The target is a DUF2442 domain-containing protein from Chitinophagaceae, and the sequence used may be just one domain of it. The site combines strand, loop and helix residues, with aromatic side chains lying near acidic and basic ones. The binder is an antibody Fv.

Target sequence: MNSVKEIKNKNQAINWVKDLSFNQLPKIENVAFIKDEIAFILNDGRVIYIPISWSKKLLKATISQRQNFKNNGIHVFWDDIDEIIGVKNILFGKELFL

Starting design: VH: QVQLTESGPGLVAPSQSLSITCTVSGFSISENNMHWVRQPPGKGLEWLVVIGSKGQTDYNSALKSRLSISKDNSKSQVFLKMNSLQTDDTAMYYCARFKVKDYWGQGTTLTVSS VL: DIELTQSPATLSVTPGDSVSLSCRASQSVYGFFHWYQQKSHESPRLLIKYGPVQTSGIPSRFSGSGSGTDFTLSINSVETEDFGMYFCQQGYKYPLTFGGGTKLEIK

Structure prediction before any mutation:
Amino acid sequence: MNSVKEIKNKNQAINWVKDLSFNQLPKIENVAFIKDEIAFILNDGRVIYIPISWSKKLLKATISQRQNFKNNGIHVFWDDIDEIIGVKNILFGKELFL
Amino acid sequence: QVQLTESGPGLVAPSQSLSITCTVSGFSISENNMHWVRQPPGKGLEWLVVIGSKGQTDYNSALKSRLSISKDNSKSQVFLKMNSLQTDDTAMYYCARFKVKDYWGQGTTLTVSS
Amino acid sequence: DIELTQSPATLSVTPGDSVSLSCRASQSVYGFFHWYQQKSHESPRLLIKYGPVQTSGIPSRFSGSGSGTDFTLSINSVETEDFGMYFCQQGYKYPLTFGGGTKLEIK
């Protein structure tokens, strides 16, 4: 996801998700890599697993690169591999990556 | 190595149109949103427009009637067109990618003068 | 449009001083808030992103703080290479907007 708000597209359902206020969403507390998945621990008590393969960059990354991230509660940043995952991606699916 | 290079006409007369090209290497514009930003001499930065990875666009509403953006993924080029130029459109024009890290071109100067 | 108001417009300091630059947004930007440095005849350089997050390769003397509408860029022990313009930017809502800038100059 870009460093700015997602651009709206023609699909009404996708636009609705992109328009959601971030204060209506849980925050990311922590991230862990477990086998072929990424576990996102959220402050509402849930843990959401996504396949690492959703990110080609994380899939190809070394263990050290995967561990080298920063988290602001809304996004997790992997500067060294040029990857970012947002809370909307975690909650609403892969398509918001692009 | 990432490189963004803007090219444009330099000097244009009022009421004419501007066409500027941003040529990108080091990442795919089919997978990234691309932005145009301008800066008048000695002044601040003004965001103009974005084109998304799938061709979706959003425009600065104050300029929307005069702006259009397009791209050619195969040539790795992003195109900005601005109509009805006036002297206050004189600025440095940058293309940029805003993501985990920013990439900015070095900019191209547009002067609008009779 | 979300208006960003930077203060002060100019900040004159001696190398070694610690300084703070302020930026206030007209509405909440939820951490889609960034700080840029721009030296003469150069493109802007991203320093601090998404609120307090440092960009890789940026000196640790730069830090960001604040939330919602009020944001601060802090420079601990200013070095001679730090003089130039500083802009805040919000990435929350289109159109994207920048503050008017703070000039950091040698006293």

Residues marked VH or VL belong to the binder and all others to the target, with sequential numbering along each chain instead of an antibody scheme. At the start, CDR-H3 lies against Asp79 and Asp82 to Ile84, CDR-L2 against Lys70, Asn72 and Phe77, and CDR-L1 against Phe22 and Asn23. Both chains also touch the target's N-terminus.

Every structure and outcome here is a computed prediction, untested at the bench. Each variant is compared with the parent sequence, meaning the best design up to that point.

## VH F98M and VL Q54R

With VH F98M and VL Q54R installed, the Fv is predicted to be an equivalent binder. VH Phe98 in CDR-H3 packs against Val4 and hydrogen bonds to Ser3 through its backbone, whereas methionine makes no lasting contact and the pose shifts. VL Arg54 keeps the glutamine's backbone hydrogen bond to Lys70, which needs no particular side chain. Neither substitution is kept.

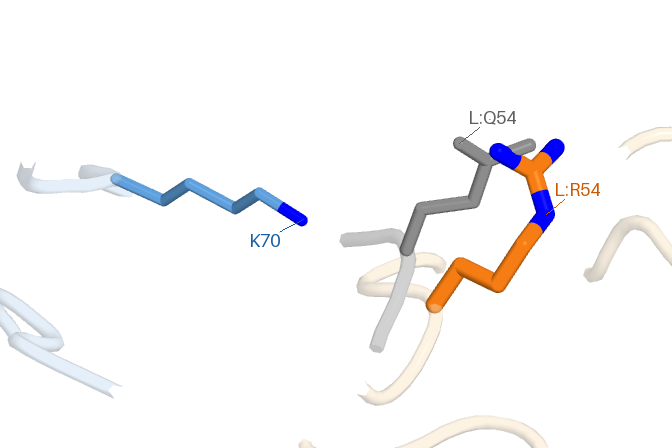
VL Q54R beside Lys70, with the old side chain in gray, the new one in orange and target residues in blue. The close-ups each come from a single predicted structure, whose polar contacts are dashed; some don't hold up in repeat predictions, and the text doesn't count them.

## VL F32H

The modelled grip of the VL F32H variant neither tightens nor loosens. In CDR-L1, histidine keeps the phenylalanine's packing on Phe22 and His75 but loses Val4. Elsewhere, VL Tyr92 reaches Phe22 and VH Lys99 pairs with Glu83, which may compensate. The parent sequence stays.

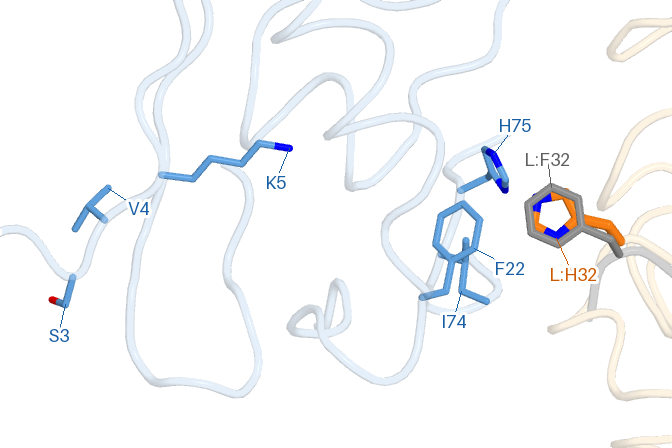
VL F32H with Val4, Phe22, Ile74 and His75.

## VH R97N and F98Y

If VH R97N and F98Y are applied, predicted binding goes down. In the parent sequence, VH Arg97 forms a salt bridge with Asp82 while VH Phe98 holds Ser3 and Val4. Asparagine is shorter and uncharged, so it cannot make that salt bridge. However, the variant's pose is too uncertain to read contacts from, and neither substitution can be blamed alone. Both are dropped.

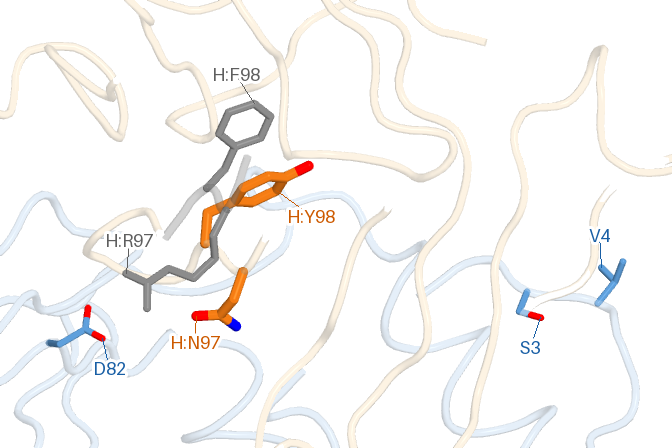
VH R97N and F98Y near Ser3, Val4 and Asp82.

## VL V53F

Computationally, the Fv carrying VL V53F binds far more favorably than the parent sequence. Valine at this CDR-L2 position touches Lys70, Asn72 and Phe77, and phenylalanine adds Asn71. The broad ring probably covers this loop and the neighboring aromatic more fully.

Other contacts change too. VH Lys99 gains a salt bridge with Glu83 and VH Lys101 engages Asp82, while the backbone hydrogen bonds from VL Gln54 to Lys70 and VL Ser56 to Asp79 disappear. This variant becomes the parent sequence.

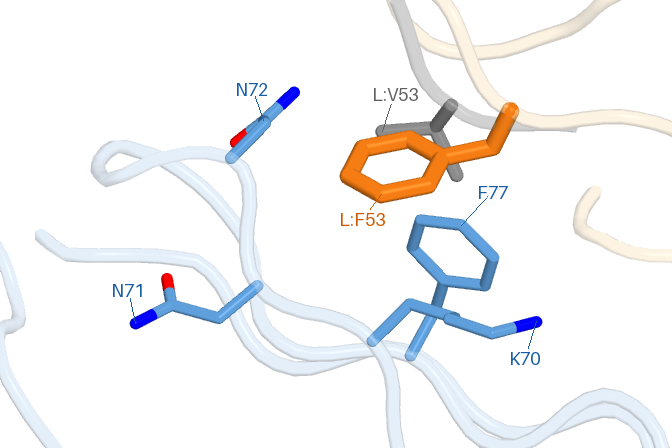
VL V53F against Lys70, Asn71, Asn72 and Phe77.

## VH R97Y

With VH R97Y installed, the Fv is expected to be a superior binder. The arginine pairs with Asp82 but also sits close to the positive Lys57. Tyrosine hydrogen bonds to Asp82 and packs against it, so it plausibly keeps a useful partner while relieving repulsion. Nearby, the VH Val100 backbone gains a hydrogen bond to Asp82, and VH Lys101 gains one to the Asp79 backbone. The substitution is carried forward.

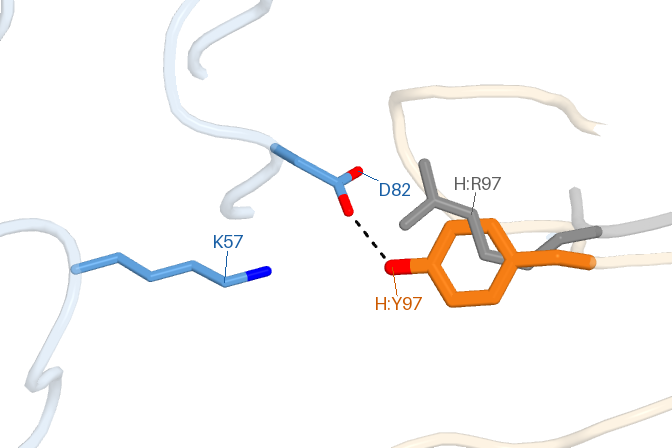
VH R97Y with Lys57 and Asp82.

## VH N33H and VL Y30F

The predicted grip of the variant with VH N33H and VL Y30F is about unchanged. VH Asn33 in CDR-H1 has no persistent contact by now, and histidine there reaches Ile7. Removing the VL Tyr30 hydroxyl costs a hydrogen bond to Ser21, but the ring stays on Phe22 and Asn23 and adds Ile74. Gains and losses may cancel, and neither substitution is kept.

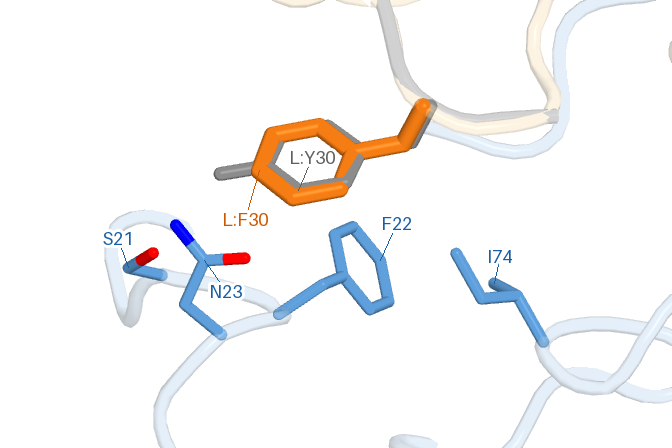
VL Y30F with Ser21, Phe22, Asn23 and Ile74.

## VH K101R and VL F53V

If VH K101R and VL F53V are applied, predicted binding goes down sharply. Arginine retains the lysine's contacts with Asp79 and Asp82 and adds a hydrogen bond to the Asp80 backbone. Valine, in contrast, only grazes Lys70 where the ring spanned Lys70 to Asn72 and Phe77. VH Val100 and VL Lys49 also lose Phe77. Undoing the earlier gain at VL 53 is a likely cause, though the arginine may contribute. The parent sequence stays.

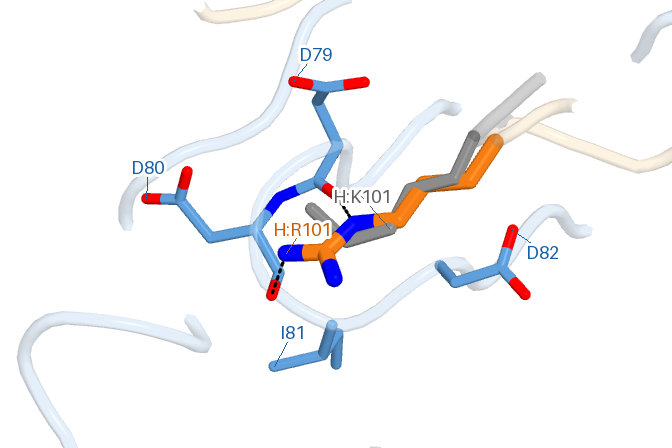
VH K101R beside Asp79, Asp80 and Asp82.

## VH K101R and VL Y30K

Computationally, the Fv carrying VH K101R and VL Y30K binds far less favorably than the parent sequence. The arginine again adds the Asp80 backbone. Lysine at VL 30 still touches Phe22 but loses the tyrosine's contacts with Ser21 and Asn23, and the pose moves. A flexible, charged chain may be a poor replacement for a ring here. Still, arginine is present in both of these weakened variants and is never tested alone, so the cause stays open. Both substitutions are dropped.

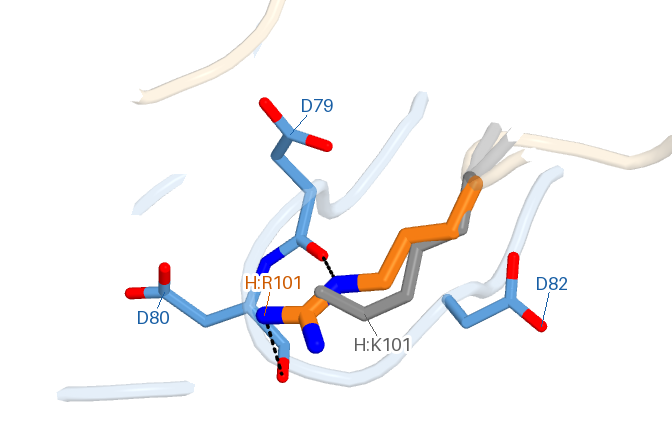
VH K101R with Asp79, Asp80 and Asp82 in the variant that also carries VL Y30K.

## VL G91S

With VL G91S installed, the Fv is modelled as an equivalent binder. The CDR-L3 glycine only brushes Asn2, and serine finds no regular partner. The pose shifts and VH Gln56 leaves Ile7 at no evident cost. The parent sequence is unchanged.

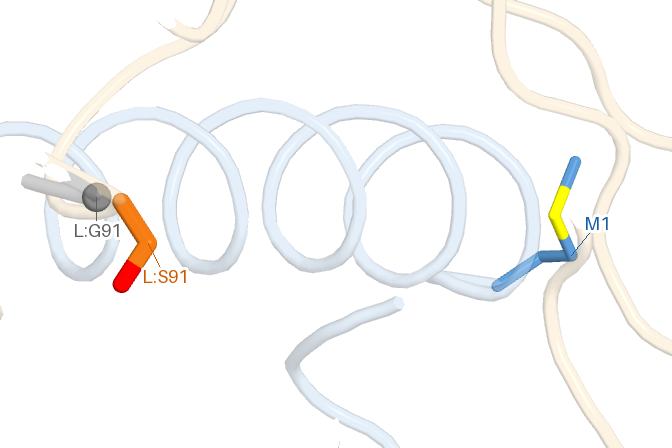
VL G91S near Met1.

## VL G31T and G91S

The predicted grip of the variant with VL G31T and G91S tightens. VL Gly31 hydrogen bonds to Asn72 through its backbone, while threonine offers both a hydrogen bond and packing against that residue. VL Ser91 again has no stable contact. Since G91S alone makes little difference, the threonine probably supplies the gain, its small polar side chain suiting the asparagine. Both substitutions enter the parent sequence.

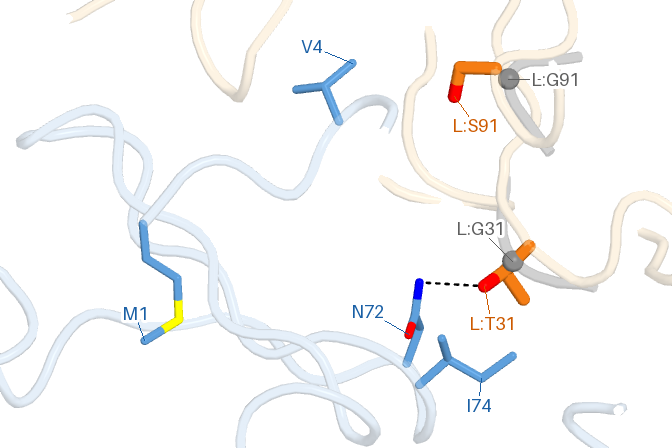
VL G31T and G91S with Met1, Val4, Asn72 and Ile74.

## VL F32W

If VL F32W is applied, binding is expected to go down. Tryptophan touches the same Phe22, Ile74 and His75 as phenylalanine, so the contacts do not explain the loss. The larger ring may simply fit less comfortably. Phenylalanine stays.

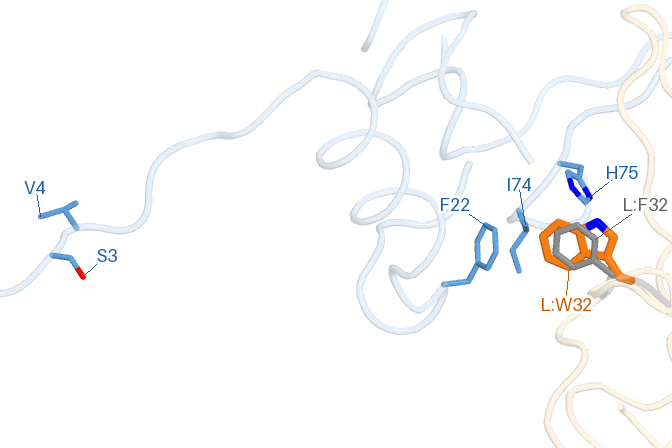
VL F32W against Phe22, Ile74 and His75.

## VL T31I

Computationally, the Fv carrying VL T31I binds much less favorably than the parent sequence. Isoleucine packs on Asn72 and Ile74 but lacks the threonine's hydrogen bond to Asn72. The VL Tyr50 backbone loses its bond to Asn72 as well, and VL Tyr30 comes off Ile74. Added hydrophobic bulk apparently cannot replace these polar contacts, and threonine is retained.

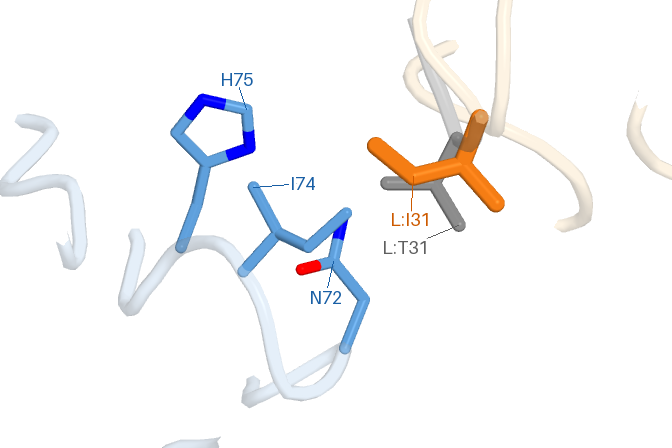
VL T31I with Asn72, Ile74 and His75.

## VH K99I

With VH K99I installed, the Fv is predicted to be a far inferior binder. The lysine forms a salt bridge with Glu83 and packs on Asp82 and Ile84, while isoleucine keeps only Ile84. The pose shifts, and VH Val100 loses Glu83 and VH Lys101 its bond to Asp79. Although VH Lys99 also lies near Lys57, its charge and reach seem worth that repulsion, so it stays.

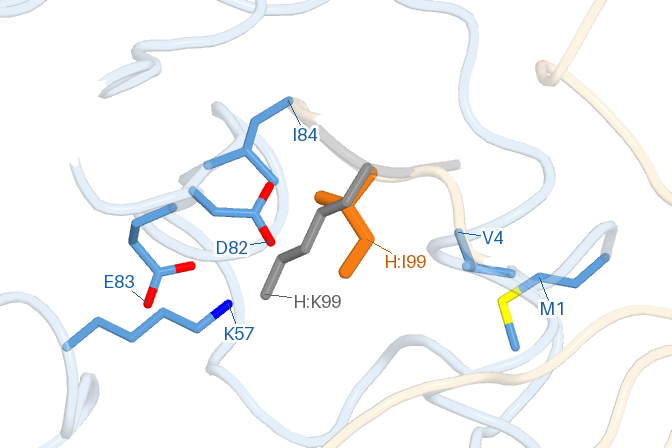
VH K99I with Lys57, Asp82, Glu83 and Ile84.

## VL F32L

The computed grip of the VL F32L variant is essentially that of the parent sequence. Leucine holds Phe22 and His75 but lets go of Ile74, with mixed gains and losses elsewhere. Taken with histidine and tryptophan, this suggests that moderate size matters more here than aromaticity. The substitution is not kept.

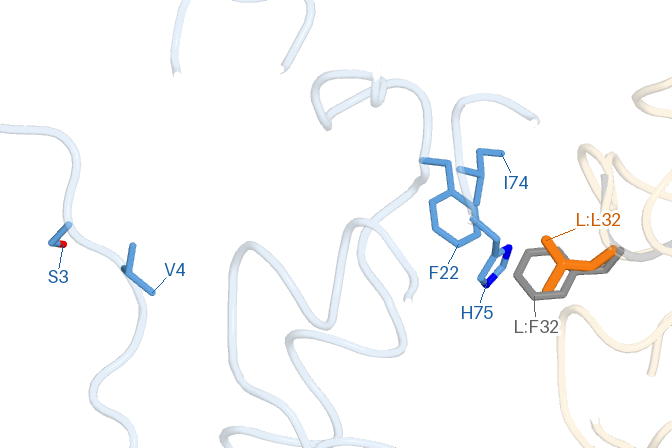
VL F32L with Phe22, Ile74 and His75.

## VL Y94E

If VL Y94E is applied, predicted binding stays flat. This CDR-L3 tyrosine touches Lys5 and Ile7 in the starting design but has no dependable contact in the current parent sequence, and neither does glutamate. That probably explains why such a large chemical change is tolerated. Tyrosine stays.

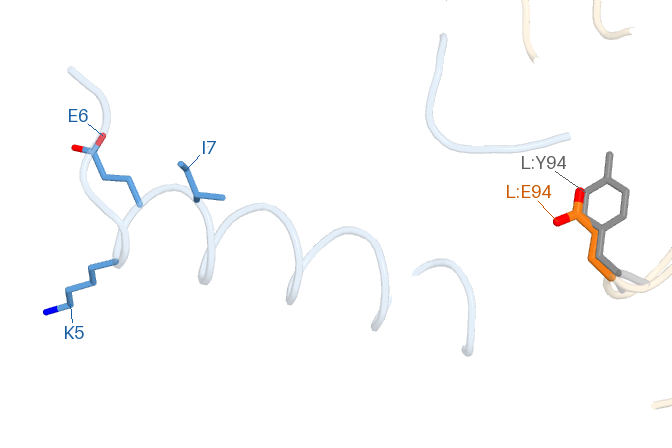
VL Y94E near Lys5, Glu6 and Ile7.

## What the predictions favor

The best design carries VH R97Y and VL G31T, V53F and G91S. It is predicted to bind far better than the starting design, with a confidently modelled interface.

Final design: VH: QVQLTESGPGLVAPSQSLSITCTVSGFSISENNMHWVRQPPGKGLEWLVVIGSKGQTDYNSALKSRLSISKDNSKSQVFLKMNSLQTDDTAMYYCAYFKVKDYWGQGTTLTVSS VL: DIELTQSPATLSVTPGDSVSLSCRASQSVYTFFHWYQQKSHESPRLLIKYGPFQTSGIPSRFSGSGSGTDFTLSINSVETEDFGMYFCQQSYKYPLTFGGGTKLEIK

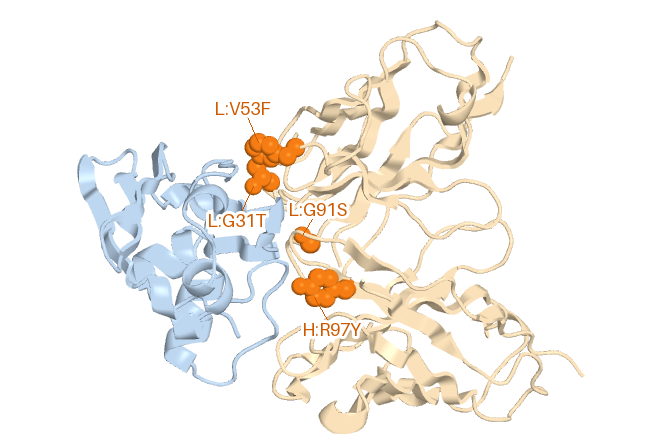
The final complex, with the target in pale blue, the binder in pale orange and side chains that differ from the start as orange spheres.

The predictions favor an interface carried by CDR-H3, CDR-L1 and CDR-L2, with the initial contacts to the target's N-terminus fading away. On the VL side, they favor a broad aromatic at 53 over Lys70 to Asn72 and Phe77, and a small hydrogen-bonding side chain at 31 for Asn72. Around Phe22, a ring at VL 30 and a medium-sized side chain at VL 32 are the safest choices.

On the VH side, they favor a neutral hydrogen-bonding tyrosine at 97 for Asp82 and a lysine at 99 for Glu83, with VH Val100 and VH Lys101 holding the stretch around Asp79 and Asp82. VL 91 and 94 appear tolerant.

Avoid isoleucine in place of the polar side chains at VL 31 and VH 99, tryptophan at VL 32, and a return to valine at VL 53. Treat VH Arg101 and VL Lys30 with caution, since both appear only in paired substitutions with much weaker predicted binding.